# Design review: a minibinder for a DUF1330 domain-containing protein

The target is a DUF1330 domain-containing protein from an unclassified Mesorhizobium.

Target sequence: MPASISHRTWASSSLDICCTSTAASSWCRPAIIRERFSVKGYWLIVGTEISDQEAQAEYARLWKPIGEKYQARTNTTKQPPLLVEARDAKRMVLVEFPSLEIAKACYADPAYAQAIRFALKASNRTLVMFEGDLG

Starting binder, the first template: SPSESEELIREYRREARELANIVREARREARERGEELPPRFQLDARLARDNLRDALRAARRGDSELARRYANSARILIRLLQ

A model of the two together, with the target as the first chain:
């Protein structure tokens, strides 16, 4: 299926699927296919301070196998994020998935529905999903 | 209800067979071209299969709501494979 779709593309270098923006036609099919399979999906979570440490621990326990299942990568840095205009937010977590669709499927998984109950007991949070290539 | 569970089981079995056919055809096409399936295609297919299996398991237990949730998660991924 992916190979048959890319077969329609006119790109002269064949394996180089980056079509320039000047190619306004559907002939950018290989670049579109690469973007679909290489573009990452994200959860941006911004939350208040953890007020229930047991609930947070239980969420973390339930999250671990779920993150592994969906190949999630959580930004863990040596330094905490700098919250500049944060209102009541005290935490930020960025979770990276292989695609936005995998990020959506993870959120829809009933195992996550079980886990999120503990996250929402532990703090208030905003979760947004987005797509991109942040490197 | 038993009749609702039977309908869900039939539906999810059909979807699992369709997914298996999609994967089989993709492997055949890759082999004909001397290529390997992209790792992301294989991940999407595995996740979809696993979630359909869990949907079937829930439907067999009569938990239609849980079954639908698993099936919805699987369908998000199945669209990518078609």
């Amino acid at each position: 299926m992916p190979a048959s779709i890319s077969h329609r593309t006119w790109a002269s270098s064949s394996l180089d699927i980056c079509c320039t923006s000047t190619a306004a036609s559907s002939w950018c099919r290989p670049a579109i296919i690469r973007e679909r399979f290489s573009v990452k999906g994200y959860w941006l979570i911004v939350g208040t301070e953890i007020s229930d440490q047991e609930a947070q621990a239980e969420y973390a326990r339930l999250w671990k196998p779920i993150g592994e299942k969906y190949q999630a990568r959580t930004n863990t840095t040596k330094q905490p994020p700098l919250l500049v205009e944060a209102r009541d937010a005290k935490r930020m977590v960025l979770v990276e998935f292989p695609s936005l669709e995998i990020a959506k499927a993870c959120y829809a998984d009933p195992a996550y529905a079980q886990a999120i109950r503990f996250a929402l007991k532990a703090s208030n949070r905003t979760l947004v999903m987005f797509e991109g290539d942040l490197g | 209800s038993p009749s609702e569970s039977e309908e869900l089981i039939r539906e999810y079995r059909r979807e699992a067979r369709e997914l298996a056919n999609i994967v089989r055809e993709a492997r055949r096409e890759a082999r004909e071209r001397g290529e390997e399936l992209p790792p992301r295609f294989q991940l999407d297919a595995r996740l979809a299969r696993d979630n359909l299996r869990d949907a079937l398991r829930a439907a067999r237990r009569g938990d239609s709501e849980l079954a639908r949730r698993y099936a919805n998660s699987a369908r998000i991924l199945i669209r990518l494979l078609q």

Every structure and every verdict on binding here comes from a computed prediction of the interface, not from measurement.

## Ile22Leu + Leu47Glu + Leu80Trp

Due to Ile22Leu + Leu47Glu + Leu80Trp, the predicted interaction is severely undermined. In the template, Leu47 on helix 2 rests against target Lys69, Tyr70 and Ile102, Leu80 on helix 3 meets target Glu101, and Ile22 on helix 1 has no lasting contact. The variant cannot be placed reliably and is dropped. A partly buried charge at 47 or extra bulk at 80 could be responsible.

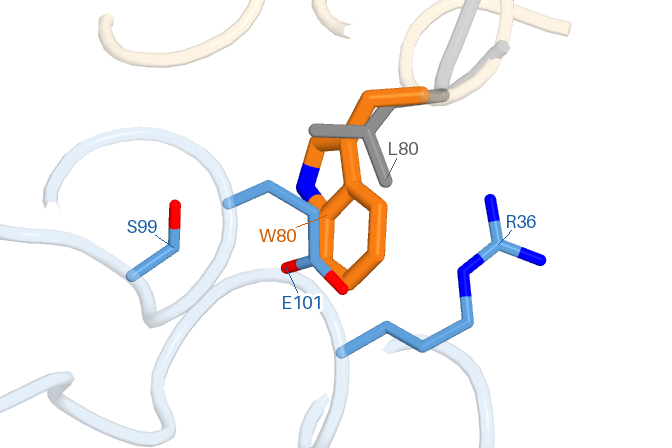
Leu80Trp, overlaid on the template's pose, with the old side chain gray, the new one orange and target Arg36, Ser99 and Glu101 blue. In every panel, a dashed line is a polar contact in that particular model; the description keeps to bonds found in a majority of the models.

## Tyr70Leu

The model's output for Tyr70Leu is impaired binding, so the template stays. Binder Tyr70, on helix 3, lies against target Pro110, whereas the leucine variant has no dependable pose. Aromatic rings stack well on proline, and leucine may be a poor substitute for that flat face.

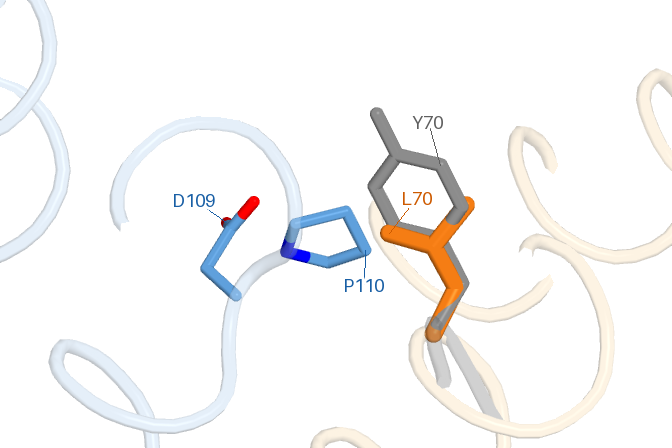
Tyr70Leu, overlaid on the template's pose, beside target Asp109 and Pro110.

## Arg40Glu

Adding Arg40Glu to the binder should make binding weaker. Arg40, on helix 2, lies along target Phe37 and Ser99 and hydrogen-bonds to the backbone of target Pro98. Glutamate is shorter and cannot donate a hydrogen bond to a backbone carbonyl, which may be why no clear pose emerges. Arginine is retained.

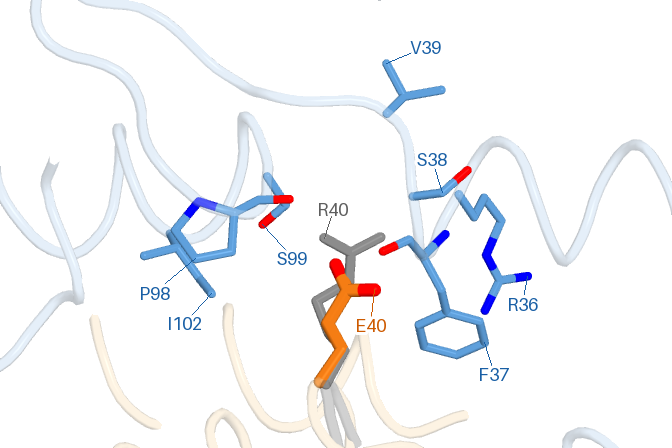
Arg40Glu, overlaid on the template's pose, near target Phe37, Pro98 and Ser99.

## Leu80Asp

Due to Leu80Asp, the modelled interaction is greatly reinforced. Like leucine, the aspartate near the end of helix 3 touches target Glu101. The binder shifts, the backbone of Asp80 hydrogen-bonds to target Arg36, and binder Asp44 comes against target Ile102.

A small polar side chain may suit this charged patch better than leucine. However, it also puts a negative charge close to Glu101, so the contacts do not fully explain the gain. This variant becomes the template.

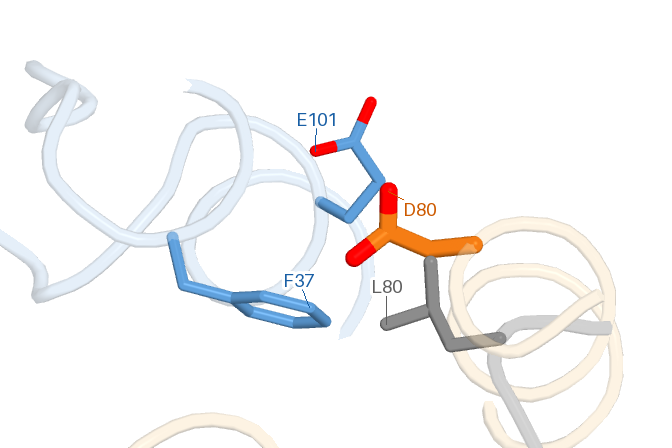
Leu80Asp with target Phe37 and Glu101.

## Asn51Ile + Leu66Phe + Ile76Val

For Asn51Ile + Leu66Phe + Ile76Val, the model returns heavily impaired binding. Asn51 on helix 2 hydrogen-bonds to target Lys69 and Tyr70, which an isoleucine side chain cannot do. On helix 3, phenylalanine adds bulk where Leu66 meets target Pro110, and valine shortens the side chain facing target Glu101, Lys104 and Ala105. The variant has no trustworthy pose and is set aside, with no single edit shown to be the cause.

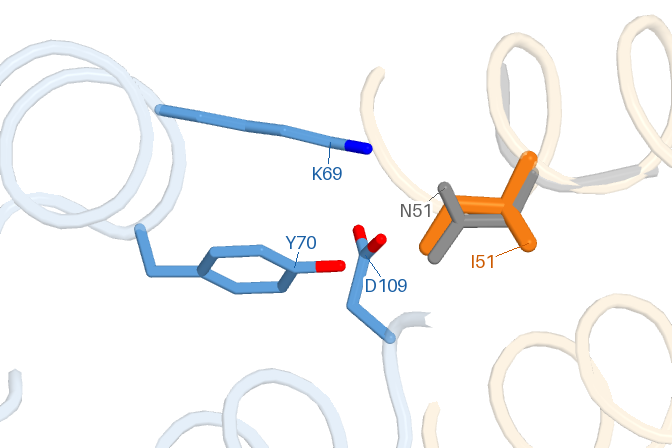
Asn51Ile, overlaid on the template's pose, near target Lys69, Tyr70 and Asp109.

## Ile76Lys

Introducing Ile76Lys is expected to make binding much weaker. Ile76 nestles among target Glu101, Lys104 and Ala105, but lysine keeps no stable contact. The binder moves, losing the hydrogen bonds from Arg40 to the target Phe37 backbone and from Asn51 to target Tyr70, along with the contact between Asp44 and target Ile102.

The nearby glutamate might seem to invite a positive charge, yet this site probably offers a mostly nonpolar surface, made of alanine and the carbon stems of the charged residues. The template keeps Ile76.

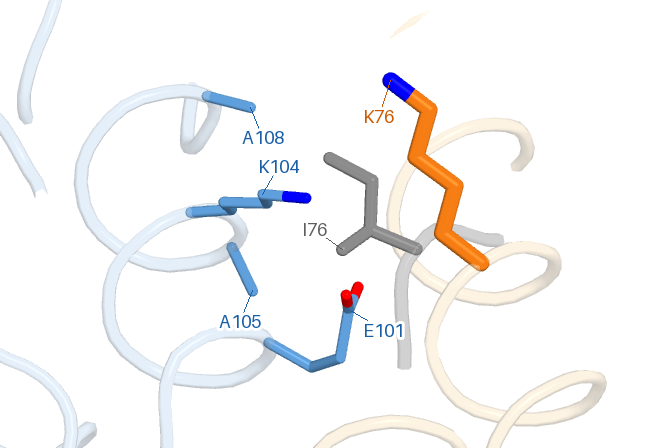
Ile76Lys with target Glu101, Lys104, Ala105 and Ala108.

## Glu32Ala

With Glu32Ala, the predicted interaction is essentially undisturbed. Neither side chain at this helix 1 position holds on to the target. The backbone hydrogen bond from binder Asp80 to target Arg36 disappears at no evident cost, suggesting that it is not the main benefit of Leu80Asp. The template is unchanged.

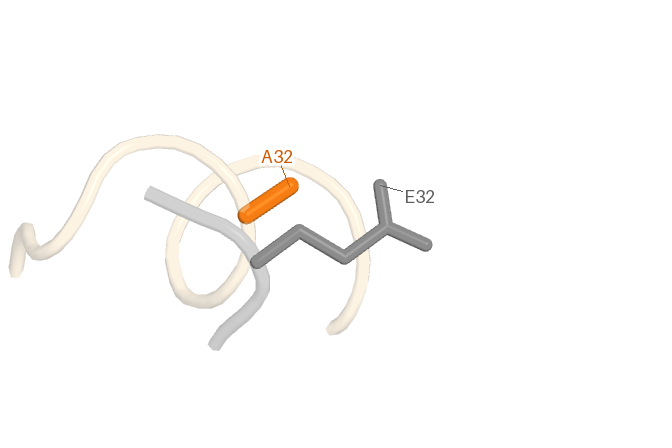
Glu32Ala, with no target residue near enough to draw.

## Arg40Glu + Tyr70Phe + Asp80Ala

Modelling Arg40Glu + Tyr70Phe + Asp80Ala gives impaired binding. In the template, Arg40 hydrogen-bonds to the backbone of target Phe37 and Pro98 and also touches Ser38 there. Glu40 loses all of this as the pose shifts. Phe70 still meets target Pro110, and Ala80 still meets target Glu101. The result agrees with Arg40Glu alone, although the other edits may contribute, and none is kept.

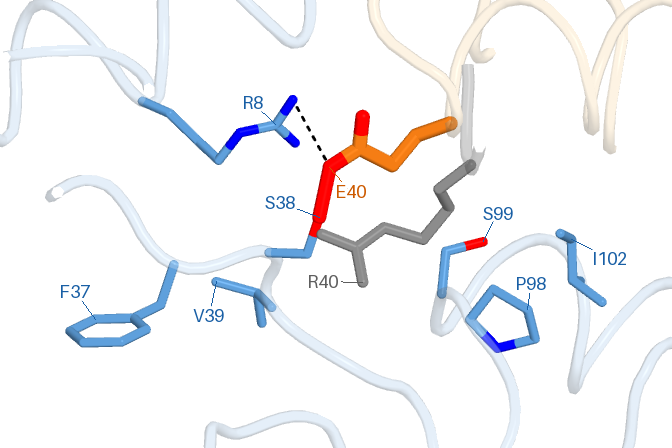
Arg40Glu with target residues including Phe37, Ser38, Pro98 and Ser99.

## Glu29Asp + Leu47Phe + Ile76Ala

Adding Glu29Asp + Leu47Phe + Ile76Ala is predicted to make binding far weaker, and the template stands. Glu29 on helix 1 has no regular partner on the target, so the other edits are likelier causes. Phenylalanine may crowd the spot Leu47 fills against target Lys69, Tyr70 and Ile102, while alanine removes much of what Ile76 presents to target Glu101, Lys104 and Ala105. The variant's placement is too uncertain to confirm either idea.

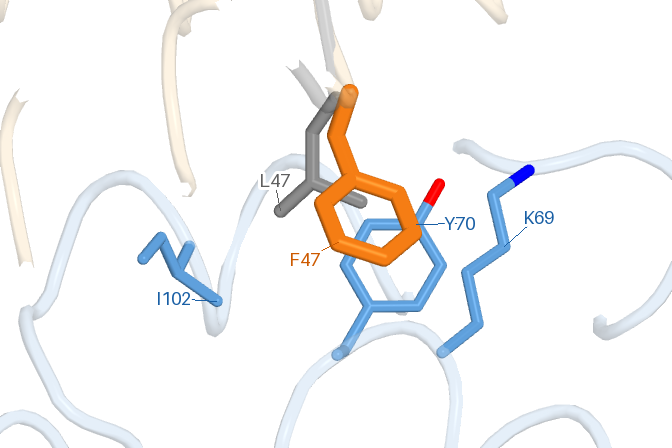
Leu47Phe, overlaid on the template's pose, near target Lys69, Tyr70 and Ile102.

## Arg40Ala + Phe41His + Leu66Gln

After Arg40Ala + Phe41His + Leu66Gln, the computed interaction is about as strong as before. Ala40 gives up arginine's hydrogen bonds and only grazes target Arg117. Next to it on helix 2, His41 loses phenylalanine's contact with target Phe37, and Gln66 leaves target Pro110.

The binder adopts a different pose, so the tie says little about how much these residues matter in the template's arrangement. The contacts do not show what compensates, and the edits are not carried forward.

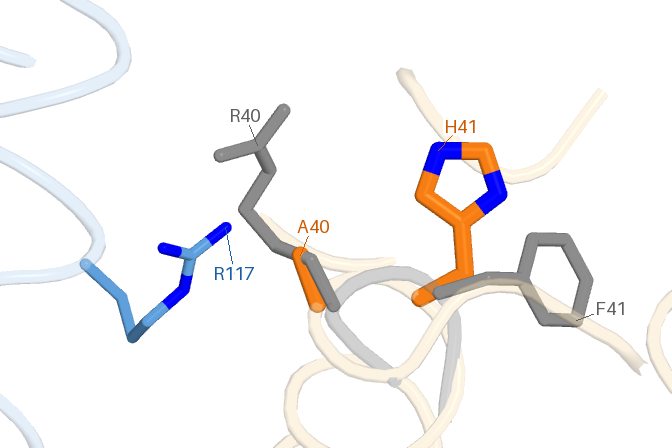
Arg40Ala + Phe41His with target Arg117, the template being overlaid on the variant's pose.

## Glu32Ala + Asp44Ser + Ser73Thr

The model's output for Glu32Ala + Asp44Ser + Ser73Thr is greatly improved binding. On helix 3, Ser73 hydrogen-bonds to the backbone of target Ala105 and touches target Ala108. Thr73 swaps these roles, resting on Ala105 and bonding to the Ala108 backbone. On helix 2, Ser44 only brushes target Ile102, which Asp44 contacts more fully. Ala32 still has no lasting contact.

As the pose adjusts, Asp80 gains a hydrogen bond to target Ser99, and Arg40 trades its bond to the target Phe37 backbone for one to that of Val39. Leu43 parts from target Pro98, and Leu47 from target Ile102.

Threonine plausibly helps by adding a methyl group while keeping a hydroxyl. Glu32Ala is neutral alone, but Asp44Ser and Ser73Thr are not tested separately, so neither can take the credit. All three edits enter the template.

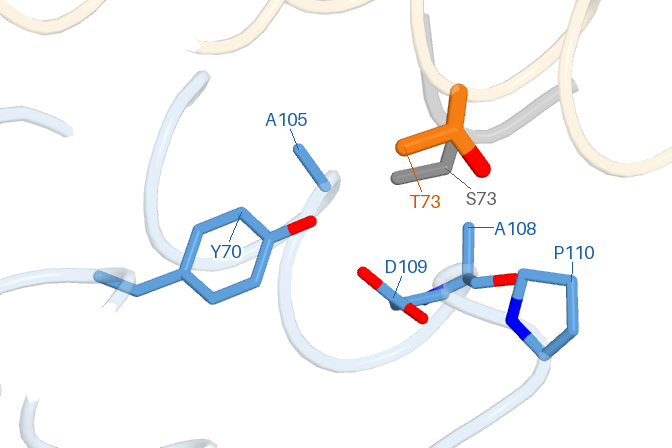
Ser73Thr with target Tyr70, Ala105, Ala108, Asp109 and Pro110.

## Thr73Leu

Putting Thr73Leu into the binder is expected to make binding much weaker. Leucine touches target Ala105, Ala108 and Asp109, but cannot make threonine's hydrogen bond to the Ala108 backbone. The binder shifts, and Ile76 loses target Lys104. Position 73 appears to need a small side chain with a hydroxyl, and threonine stays.

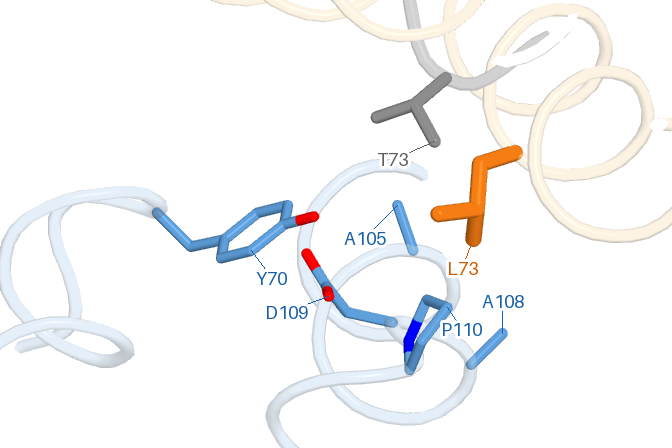
Thr73Leu with target residues including Ala105, Ala108 and Asp109.

## Asp80Ile

Due to Asp80Ile, the predicted interaction is undermined. Isoleucine still touches target Glu101 and removes the pairing of like charges, but forfeits the hydrogen bond to target Ser99. In the shifted pose Leu43 regains target Pro98, while Arg40 loses target Phe37 and Pro98, and binder Pro38, in a loop, also loses Phe37.

Together with Leu80Asp, this suggests that a small polar residue here is worth the possible repulsion. Asp80 remains.

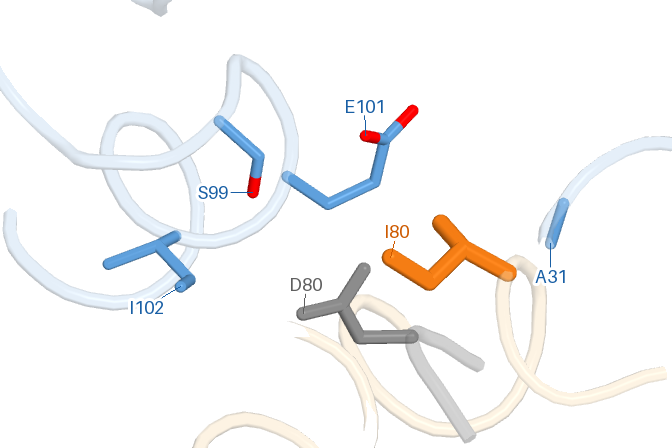
Asp80Ile with target Ala31, Ser99, Glu101 and Ile102.

## Arg40Ile + Phe41Gln + Leu47Glu

For Arg40Ile + Phe41Gln + Leu47Glu, the model reports severely impaired binding. Isoleucine cannot reproduce the hydrogen bonds from Arg40 to the backbone of target Arg36 and Val39, and glutamate puts a charge where Leu47 leans on target Lys69 and Tyr70. Phe41 has no persistent contact in this template. The first two changes in chemistry are both plausible causes, but no credible pose is available to tell them apart. The variant is dropped.

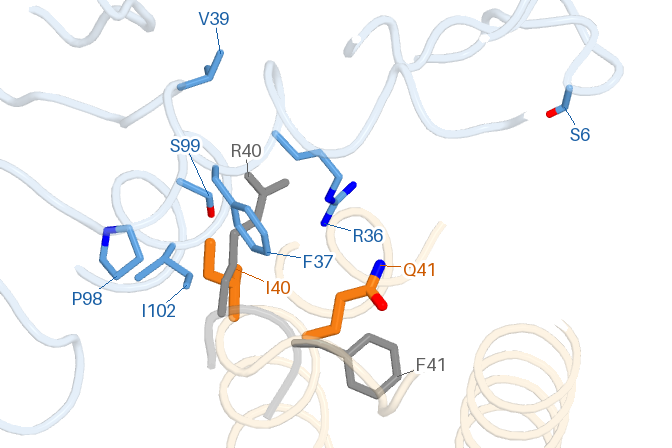
Arg40Ile + Phe41Gln with target residues including Arg36, Phe37, Val39 and Pro98.

## Leu47Phe + Asn51Ser + Ile76Thr

Adding Leu47Phe + Asn51Ser + Ile76Thr is predicted to make binding far weaker, so the template holds. Asn51 now only skims target Tyr70 and Asp109, whereas Leu47 sits against target Lys69 and Tyr70, and Ile76 against target Glu101, Lys104 and Ala105. The variant's pose is unresolved. A bulky ring at 47 or a smaller, polar residue at 76 may spoil the fit, though neither edit is isolated.

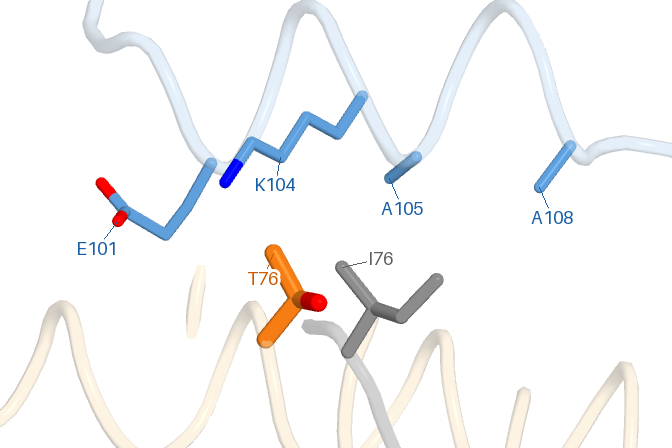
Ile76Thr with target Glu101, Lys104, Ala105 and Ala108.

## Phe41His + Asn51Phe + Tyr70Val

With Phe41His + Asn51Phe + Tyr70Val, the modelled interaction is undermined. His41 picks up target Phe37, Phe51 settles against target Asp109, and Leu43 reaches target Tyr70 as the binder moves. Helix 3, however, loosens: Val70 and Leu66 lose target Pro110, Ile76 loses target Ala105, and Thr73 touches target Ala108 without its hydrogen bond. The new contacts apparently fail to offset these losses. The outcome is consistent with Tyr70Leu, which also removes the ring, and the edits are not kept.

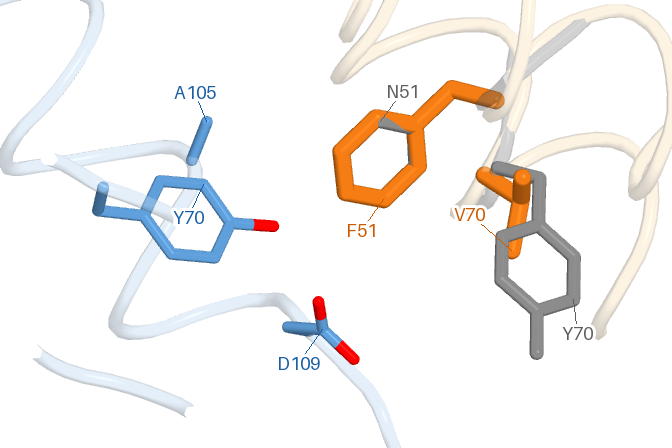
Asn51Phe + Tyr70Val with target Tyr70, Ala105 and Asp109, the template being overlaid on the variant's pose.

## The resulting design

The best design carries Glu32Ala + Asp44Ser + Ser73Thr + Leu80Asp. It is predicted to bind far better than the starting binder, and its interface is modelled with confidence.

Final sequence: SPSESEELIREYRREARELANIVREARREARARGEELPPRFQLSARLARDNLRDALRAARRGDSELARRYANTARILIRDLQ

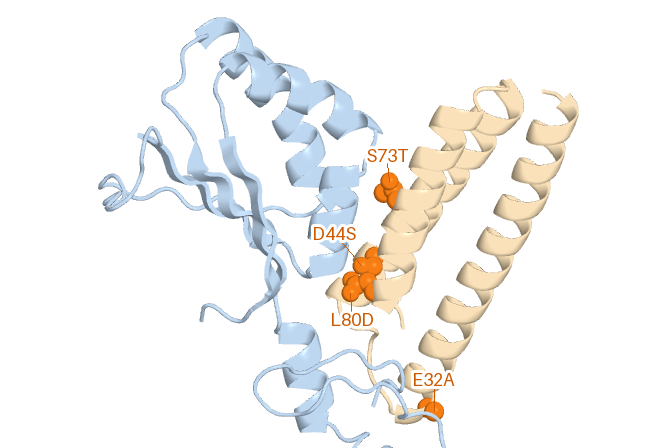
The whole final complex, with the target pale blue, the binder pale orange and side chains that differ from the start as orange spheres.

## What this target wants from a binder

The predictions favor a binder whose helix 3 fits closely along the target from Glu101 to Pro110. At binder position 73 they prefer a small hydroxyl-bearing residue able to bond to the target backbone, threonine in the best design. Beside it they favor nonpolar Ile76 against target Glu101, Lys104 and Ala105, and aromatic Tyr70 against target Pro110, which Leu66 also touches. At 80, aspartate outperforms leucine and isoleucine despite the nearby target Glu101, and in the final pose it hydrogen-bonds to target Ser99.

On helix 2, the favored pose has Arg40 bonding to the target backbone at Arg36 and Val39, and Leu47 against target Lys69 and Tyr70. The only variant that loses Arg40 without a predicted cost sits differently. Every variant replacing Leu47 fares far worse, though always with other edits present. Binder Pro38 meets target Phe37, Leu43 meets target Gln71 and Ile102, and Leu77 meets target Ile102 and Ala105, but alternatives at these positions are untested.

Single edits argue against glutamate at 40, leucine at 70 or 73, lysine at 76, and leucine or isoleucine at 80. Combined edits also cast doubt on glutamate or phenylalanine at 47 and on smaller residues at 76. Overall, the predictions favor preserving close fit and hydrogen bonds to the target backbone over choosing side chains by neighboring charge alone.